# Nanobody recognition of a bacterial CULT domain

The target was a bacterial CULT domain-containing protein, and the binder a 126-residue nanobody.

Target sequence: MIRCRACGAPITRRAWAIRVRDAHEHTVFNPAGLVFRIGCFVEAPGVRPFGPRSTAFSWFPGHAWMVSACAGCGCHLGWLFLAEPSAPGAPARPPVFHGLVLDRLVEGAGDSPSTPSA

Starting nanobody: QVQLVESGGGLVQAGGSLRLSCAVSGRTSDSWPMGWFRQAPGKEREFVAGIIYSAGLIYVADSAKGRFTISRDNAKNSVYLQMDSLKPEDTALYYCAASPSVREFFSGFRGPNAYWGQGTQVTVSS

Predicted starting complex, target first:
Amino acid sequence: MIRCRACGAPITRRAWAIRVRDAHEHTVFNPAGLVFRIGCFVEAPGVRPFGPRSTAFSWFPGHAWMVSACAGCGCHLGWLFLAEPSAPGAPARPPVFHGLVLDRLVEGAGDSPSTPSA
Amino acid sequence: QVQLVESGGGLVQAGGSLRLSCAVSGRTSDSWPMGWFRQAPGKEREFVAGIIYSAGLIYVADSAKGRFTISRDNAKNSVYLQMDSLKPEDTALYYCAASPSVREFFSGFRGPNAYWGQGTQVTVSS
Repeated sequence: MIRCRACGAPITRRAWAIRVRDAHEHTVFNPAGLVFRIGCFVEAPGVRPFGPRSTAFSWFPGHAWMVSACAGCGCHLGWLFLAEPSAPGAPARPPVFHGLVLDRLVEGAGDSPSTPSA
Repeated sequence: QVQLVESGGGLVQAGGSLRLSCAVSGRTSDSWPMGWFRQAPGKEREFVAGIIYSAGLIYVADSAKGRFTISRDNAKNSVYLQMDSLKPEDTALYYCAASPSVREFFSGFRGPNAYWGQGTQVTVSS
């Protein structure tokens, strides 16, 4: 079980890790130059989306994003990515996935082995 | 243990500019939602601008769009409100707010995990 570092609430599982754009982990920058190391997951029941949907500065072309926060304590954990309508014949892409800031997560000691490396 | 101290308020003529600062002390991070609110005499406190710096989110109220800019300086642990093209209706006591919770941001910082400063007065003369 992968948990919120701030409050310990269950967030996601290693088995739900996926690859998007050929990698599970992505090092990304926001417009202010903050660096995030995010992991991609198909499911993350421990987060809730907040705020409006946006395409501005999306790290994953063709996906809009919403802020995702811990359902337990409300801390910012990442983004929910939602596929926008695509042109006919466009490459397949996941309709929904979660980009979670790995530094804000911990893997529980009795739940799972070590975290995968980049 | 988190404390917020606003500064930079004052008297300014219409069309002028002011920069408000909110100095944050105690345990916080760049992921904490922060916002500016204001309250004029006889009116309810209203949202002015907010930032979730780590999420890349900035919101500005319609009454302030194009005139006010919110920013954060993580090295100084401070949040700023640059106010340009000030109008007499901008006269109010301006408050800074912060919370570790994104939920609190979208609720207007009304819950138990919200921290507020004492406010700084802005007066815009015609």

The target's site combined hydrophobic strand residues, including Leu34, Phe36, Phe50, Trp65 and Val67, with loops bearing Pro52, Cys73 to His76, and Arg104. Numbering runs sequentially along each chain, without an antibody scheme, and all mutations were in the binder. Every structure, and every gain or loss in binding, was computed rather than measured.

## 1. Leu57Phe

Leu57Phe outperformed the starting nanobody in silico and became the parent sequence. In CDR2, leucine had rested against target Trp65 and Val67. The larger ring also reached Pro52, replacing binder Tyr59 there, and probably filled this hydrophobic patch better. Binder Ala55 gained a backbone hydrogen bond to Trp79.

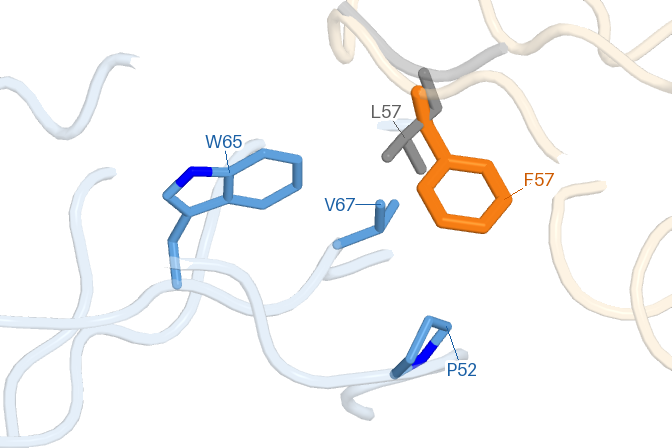
Leu57Phe, with the old side chain gray, the new one orange, and target Pro52, Trp65 and Val67 blue. In every panel, a dashed line is a polar contact in that particular model; a bond that most other predictions lack is treated as absent in the text.

## 2. Ala55Glu/Ser101Asn/Phe106Leu

With Ala55Glu/Ser101Asn/Phe106Leu, computed binding fell sharply, and no reliable pose emerged. Ala55 had fitted against target Val67 and His76, and CDR3's Phe106 against Phe50 and Gly51. Burying a charge or losing the ring could have been responsible.

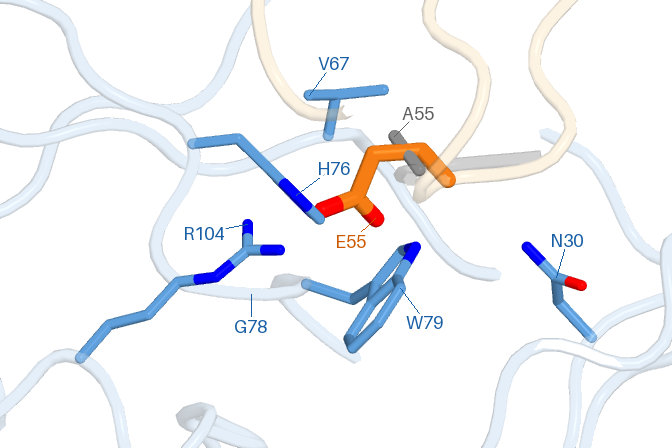
Ala55Glu, overlaid on the parent's pose, near target Val67, His76 and Trp79.

## 3. Ser31Ala/Ser54Asn

Ser31Ala/Ser54Asn underperformed the parent in silico. Position 31 lost its glancing contacts with target His76 and Arg104. Asn54 hydrogen-bonded to those residues through backbone atoms but lacked serine's contact with Phe36, suggesting a poorer fit.

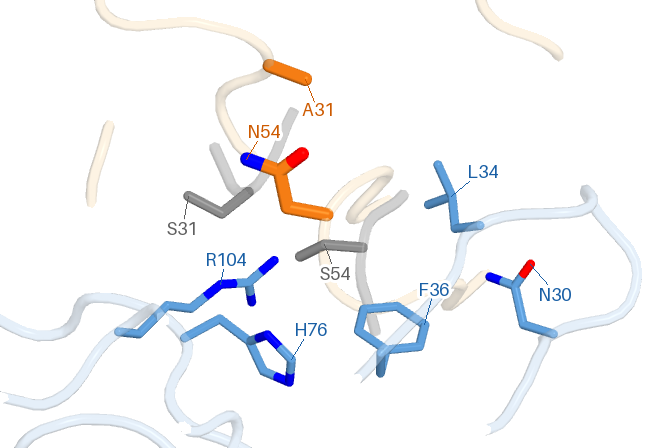
Ser31Ala/Ser54Asn beside target Phe36, His76 and Arg104.

## 4. Ser31Asn/Tyr53Leu/Asn113Arg

Ser31Asn/Tyr53Leu/Asn113Arg raised computed binding and was carried forward. Asn31 settled against target Arg104, while Leu53 preserved tyrosine's contacts with Asn30, Ala32 and Leu34. The long Arg113 reached the Cys73 backbone with a hydrogen bond, and binder Ser54 gained a backbone bond to Asn30. No single mutation could be credited.

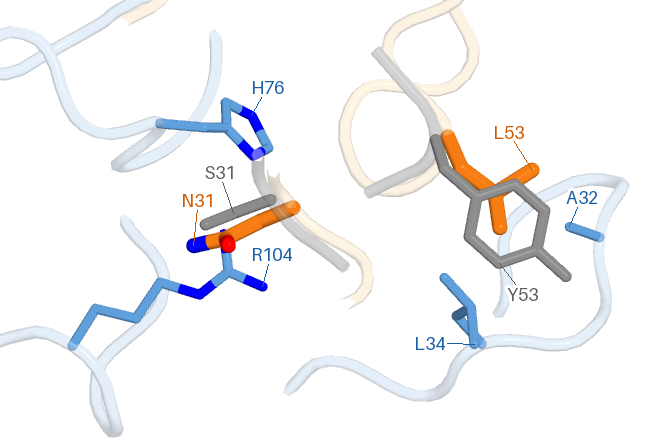
Ser31Asn/Tyr53Leu with target Ala32, Leu34, His76 and Arg104.

## 5. Ser101Arg

Ser101Arg sent computed binding down relative to the new parent. The residue's contact shifted from target Gly74 to Cys73, and binder Arg103 and Arg113 lost their hydrogen bonds to the Ala71 and Cys73 backbones. Another bulky cation may have displaced these CDR3 arginines.

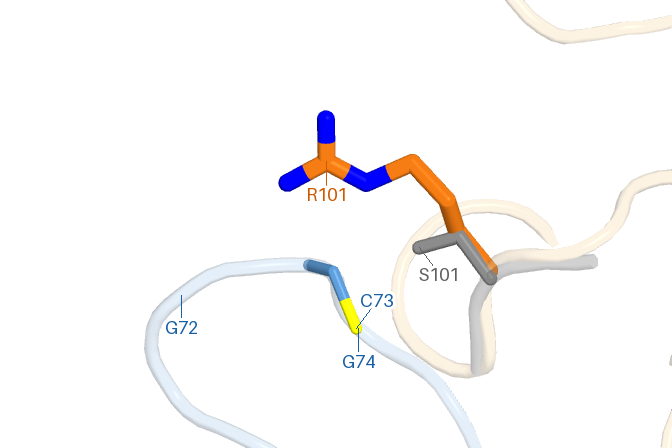
Ser101Arg beside target Gly72, Cys73 and Gly74.

## 6. Gly56Met/Pro100Tyr

The Gly56Met/Pro100Tyr design greatly underperformed in silico. Both original residues had only brushed the target. Met56 now lay against Asn30 and Pro31, and Tyr100 against Cys73, but binder Ala55 lost target His76 and Trp79, and Phe57 lost Trp65. The added bulk apparently unseated CDR2.

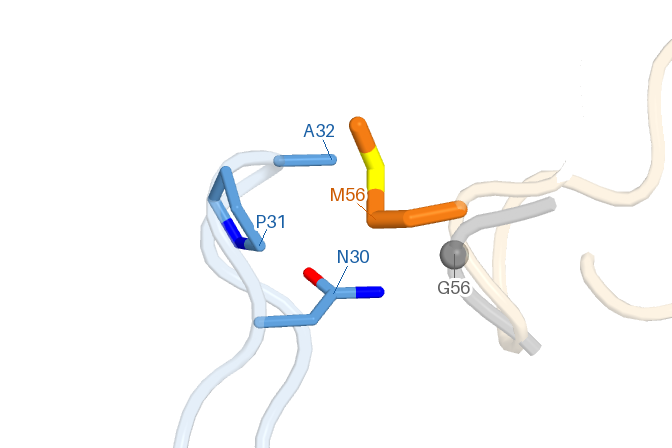
Gly56Met near target Asn30, Pro31 and Ala32.

## 7. Leu53Tyr/Phe57Gly

After Leu53Tyr/Phe57Gly, computed binding dropped steeply. Glycine gave up the ring's contacts with target Pro52, Trp65 and Val67, although binder Tyr59 returned to Pro52. Position 53 lost its backbone bond to Asn30. Since tyrosine had made that bond earlier, removing Phe57 was the likelier cause.

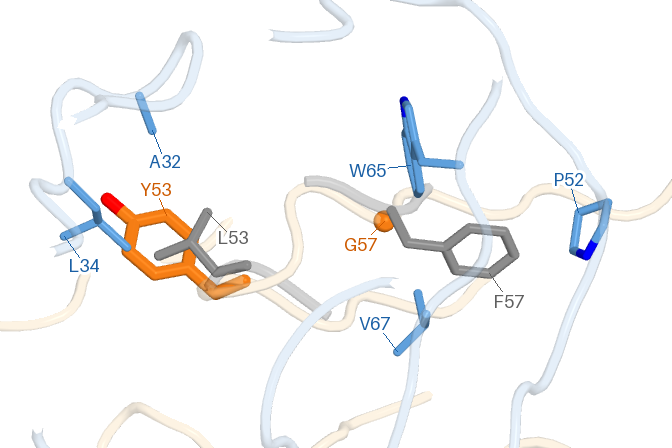
Leu53Tyr/Phe57Gly with target Ala32, Leu34, Pro52, Trp65 and Val67.

## 8. Phe106Leu/Arg113Lys

Phe106Leu/Arg113Lys underperformed badly in silico and could not be placed with confidence. Leucine lacks the flat ring that had met target Phe50 and Gly51, and lysine might not reproduce arginine's bond to Cys73. Preserving hydrophobicity and charge did not suffice.

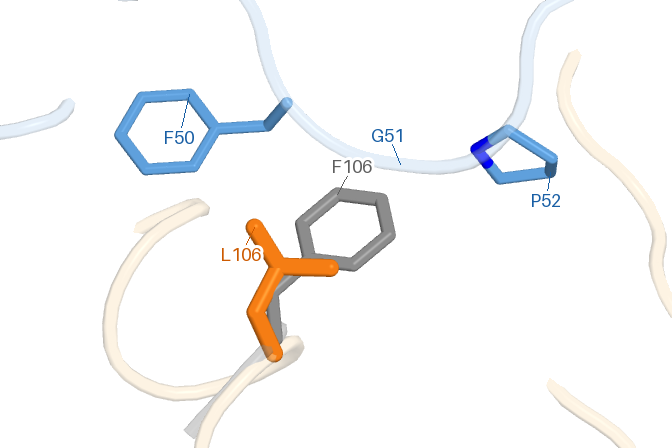
Phe106Leu beside target Phe50, Gly51 and Pro52.

## 9. Ala55Val

Ala55Val lowered computed binding substantially. Valine still met target Val67 and His76 and added Trp65, but the backbone hydrogen bond to Trp79 disappeared. Its branched side chain probably held the loop too far out for that bond to form.

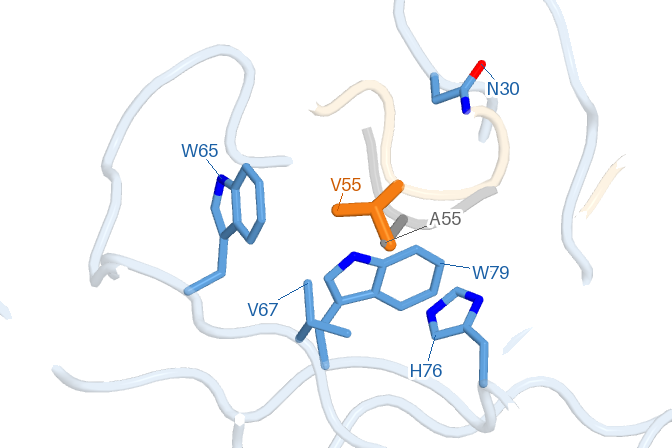
Ala55Val among target Trp65, Val67, His76 and Trp79.

## 10. Asn31Asp/Ala55Ile/Val102Ile

For Asn31Asp/Ala55Ile/Val102Ile, computed binding went far down, leaving the pose uncertain. Val102 had nestled among target Phe50, Val67, Ala69 and His76, its backbone bonded to that of Gly74. Isoleucine may have crowded this hollow, though the valine result made position 55 another suspect.

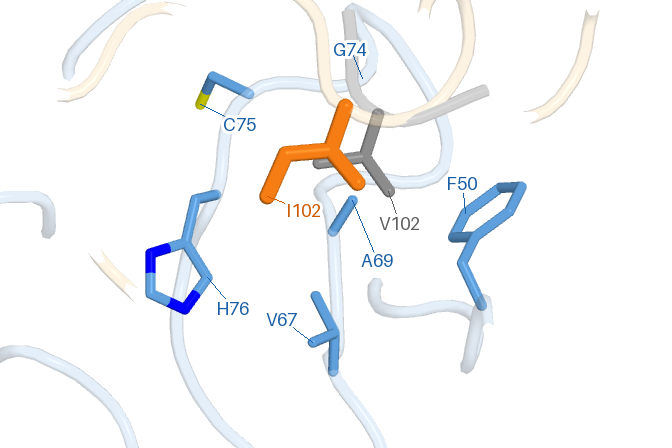
Val102Ile among target Phe50, Val67, Ala69 and His76.

## 11. Leu53Phe/Arg103Leu/Phe106Leu

Leu53Phe/Arg103Leu/Phe106Leu underperformed by a wide margin in silico, with no dependable complex. Despite lying near the like-charged target Arg48, Arg103 had leaned on Phe50 and hydrogen-bonded to the Ala71 backbone. Replacing it together with Phe106 plausibly disrupted packing around Phe50.

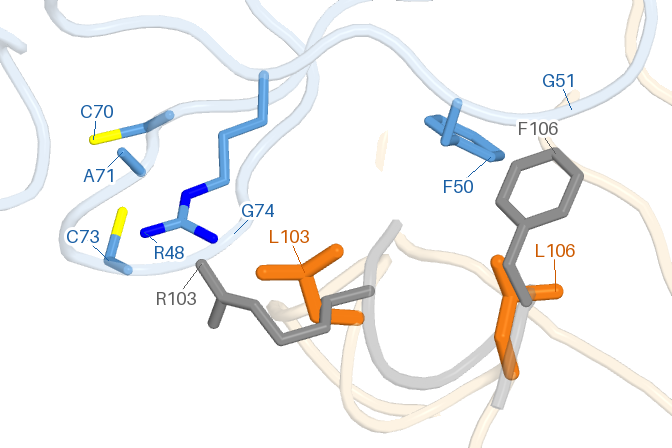
Arg103Leu/Phe106Leu near target Arg48, Phe50, Gly51 and Ala71.

## 12. Ser54Ala/Phe57Leu

Ser54Ala/Phe57Leu brought a large decrease in computed binding. Without its hydroxyl, position 54 lost the hydrogen bond to target His76. Leu57 ceded Pro52 to binder Tyr59, and Ala55 lost its bond to Trp79, suggesting again that the ring helped seat CDR2.

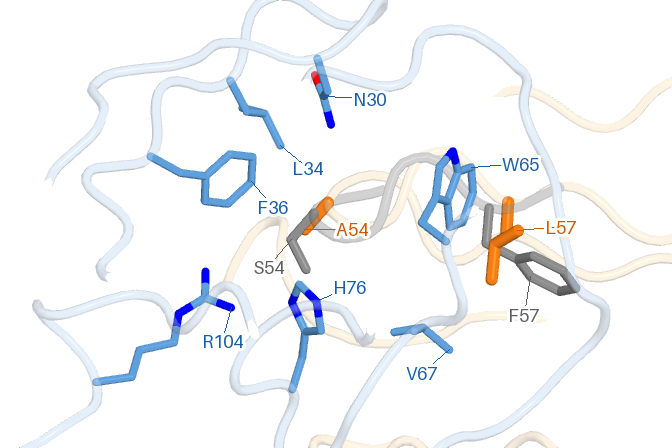
Ser54Ala/Phe57Leu with target Phe36, Trp65, Val67 and His76.

## 13. Ala55Trp/Gly56Thr/Phe106Asp

The Ala55Trp/Gly56Thr/Phe106Asp design underperformed severely in silico, and its contacts could not be established. It enlarged small CDR2 residues near target His76 and Asn30, and put a carboxylate where a ring had met Phe50. Either change could have spoiled the fit.

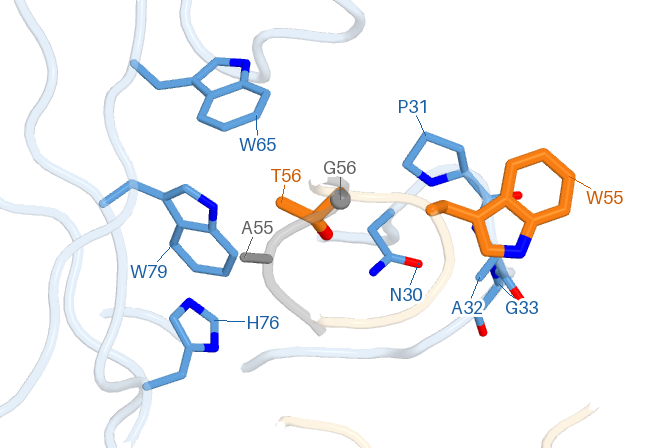
Ala55Trp/Gly56Thr, overlaid on the parent's pose, near target Asn30, Trp65, His76 and Trp79.

## 14. Gly56Asp

With Gly56Asp, computed binding went down. Glycine had skimmed target Asn30 and Trp65, whereas aspartate pressed against Pro31, and binder Ser54 lost its backbone bond to Asn30. As with methionine and threonine, a side chain here may have disturbed the loop.

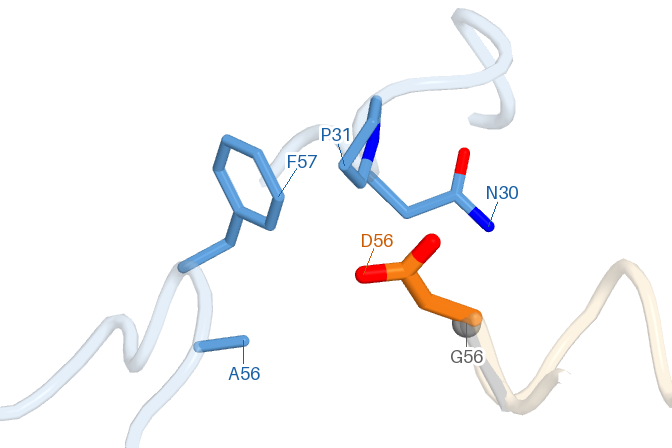
Gly56Asp beside target Asn30 and Pro31.

## 15. Asp30Glu/Ser54Asp

Asp30Glu/Ser54Asp outperformed the parent in silico and was retained. Asp54 kept the contacts with target Asn30 and Phe36, exchanging serine's hydrogen bond to His76 for a salt bridge with Arg104. Position 30 lost contact with Leu34. The charge pair was the likelier benefit, although neither mutation was tested alone.

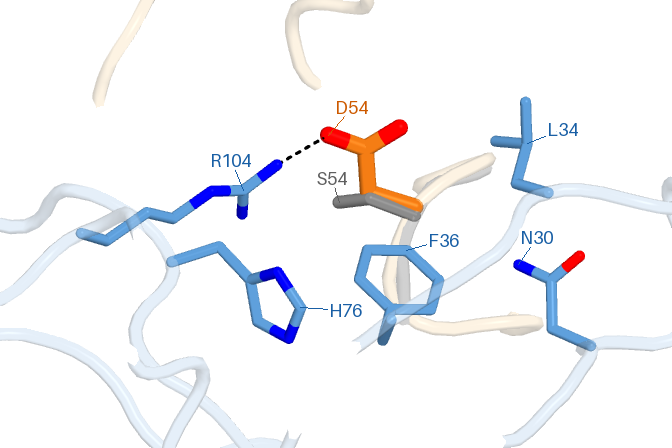
Ser54Asp among target Asn30, Phe36, His76 and Arg104.

## What the target wants from a binder

Design 15 was the best overall and far outperformed the start in silico, carrying Asp30Glu/Ser31Asn/Tyr53Leu/Ser54Asp/Leu57Phe/Asn113Arg.

Final sequence: QVQLVESGGGLVQAGGSLRLSCAVSGRTSENWPMGWFRQAPGKEREFVAGIILDAGFIYVADSAKGRFTISRDNAKNSVYLQMDSLKPEDTALYYCAASPSVREFFSGFRGPRAYWGQGTQVTVSS

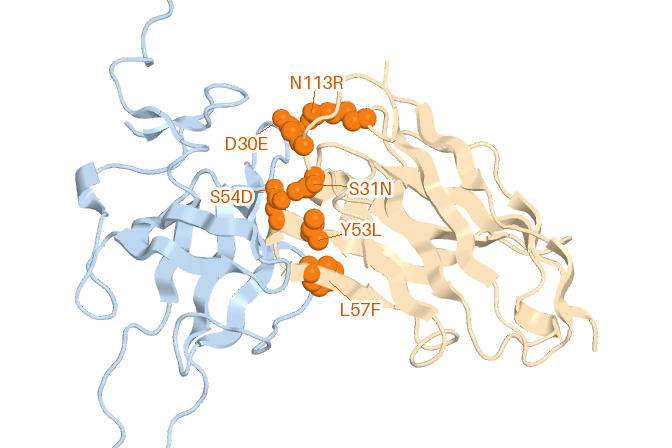
The final complex, with the target pale blue, the binder pale orange and the mutated side chains as orange spheres.

In CDR2, the predictions favored a hydrophobic residue at 53 against target Ala32 and Leu34, aspartate at 54 facing Arg104, and phenylalanine at 57 over Pro52 and Val67. Between them, the small Ala55 and Gly56 appeared to allow backbone hydrogen bonding to Trp79 and Asn30.

In CDR3, the favored designs kept serine at 101, valine at 102 in the hollow by target Ala69, and Arg103 and Phe106 against Phe50, with arginine at 113 reaching the Cys73 backbone. Except at 101, that evidence came from combined mutations.

The predictions argued against larger residues at 55 or 56, arginine at 101, and loss of the ring at 57 or, less certainly, 106. New side-chain contacts repeatedly failed to compensate when backbone hydrogen bonds were lost.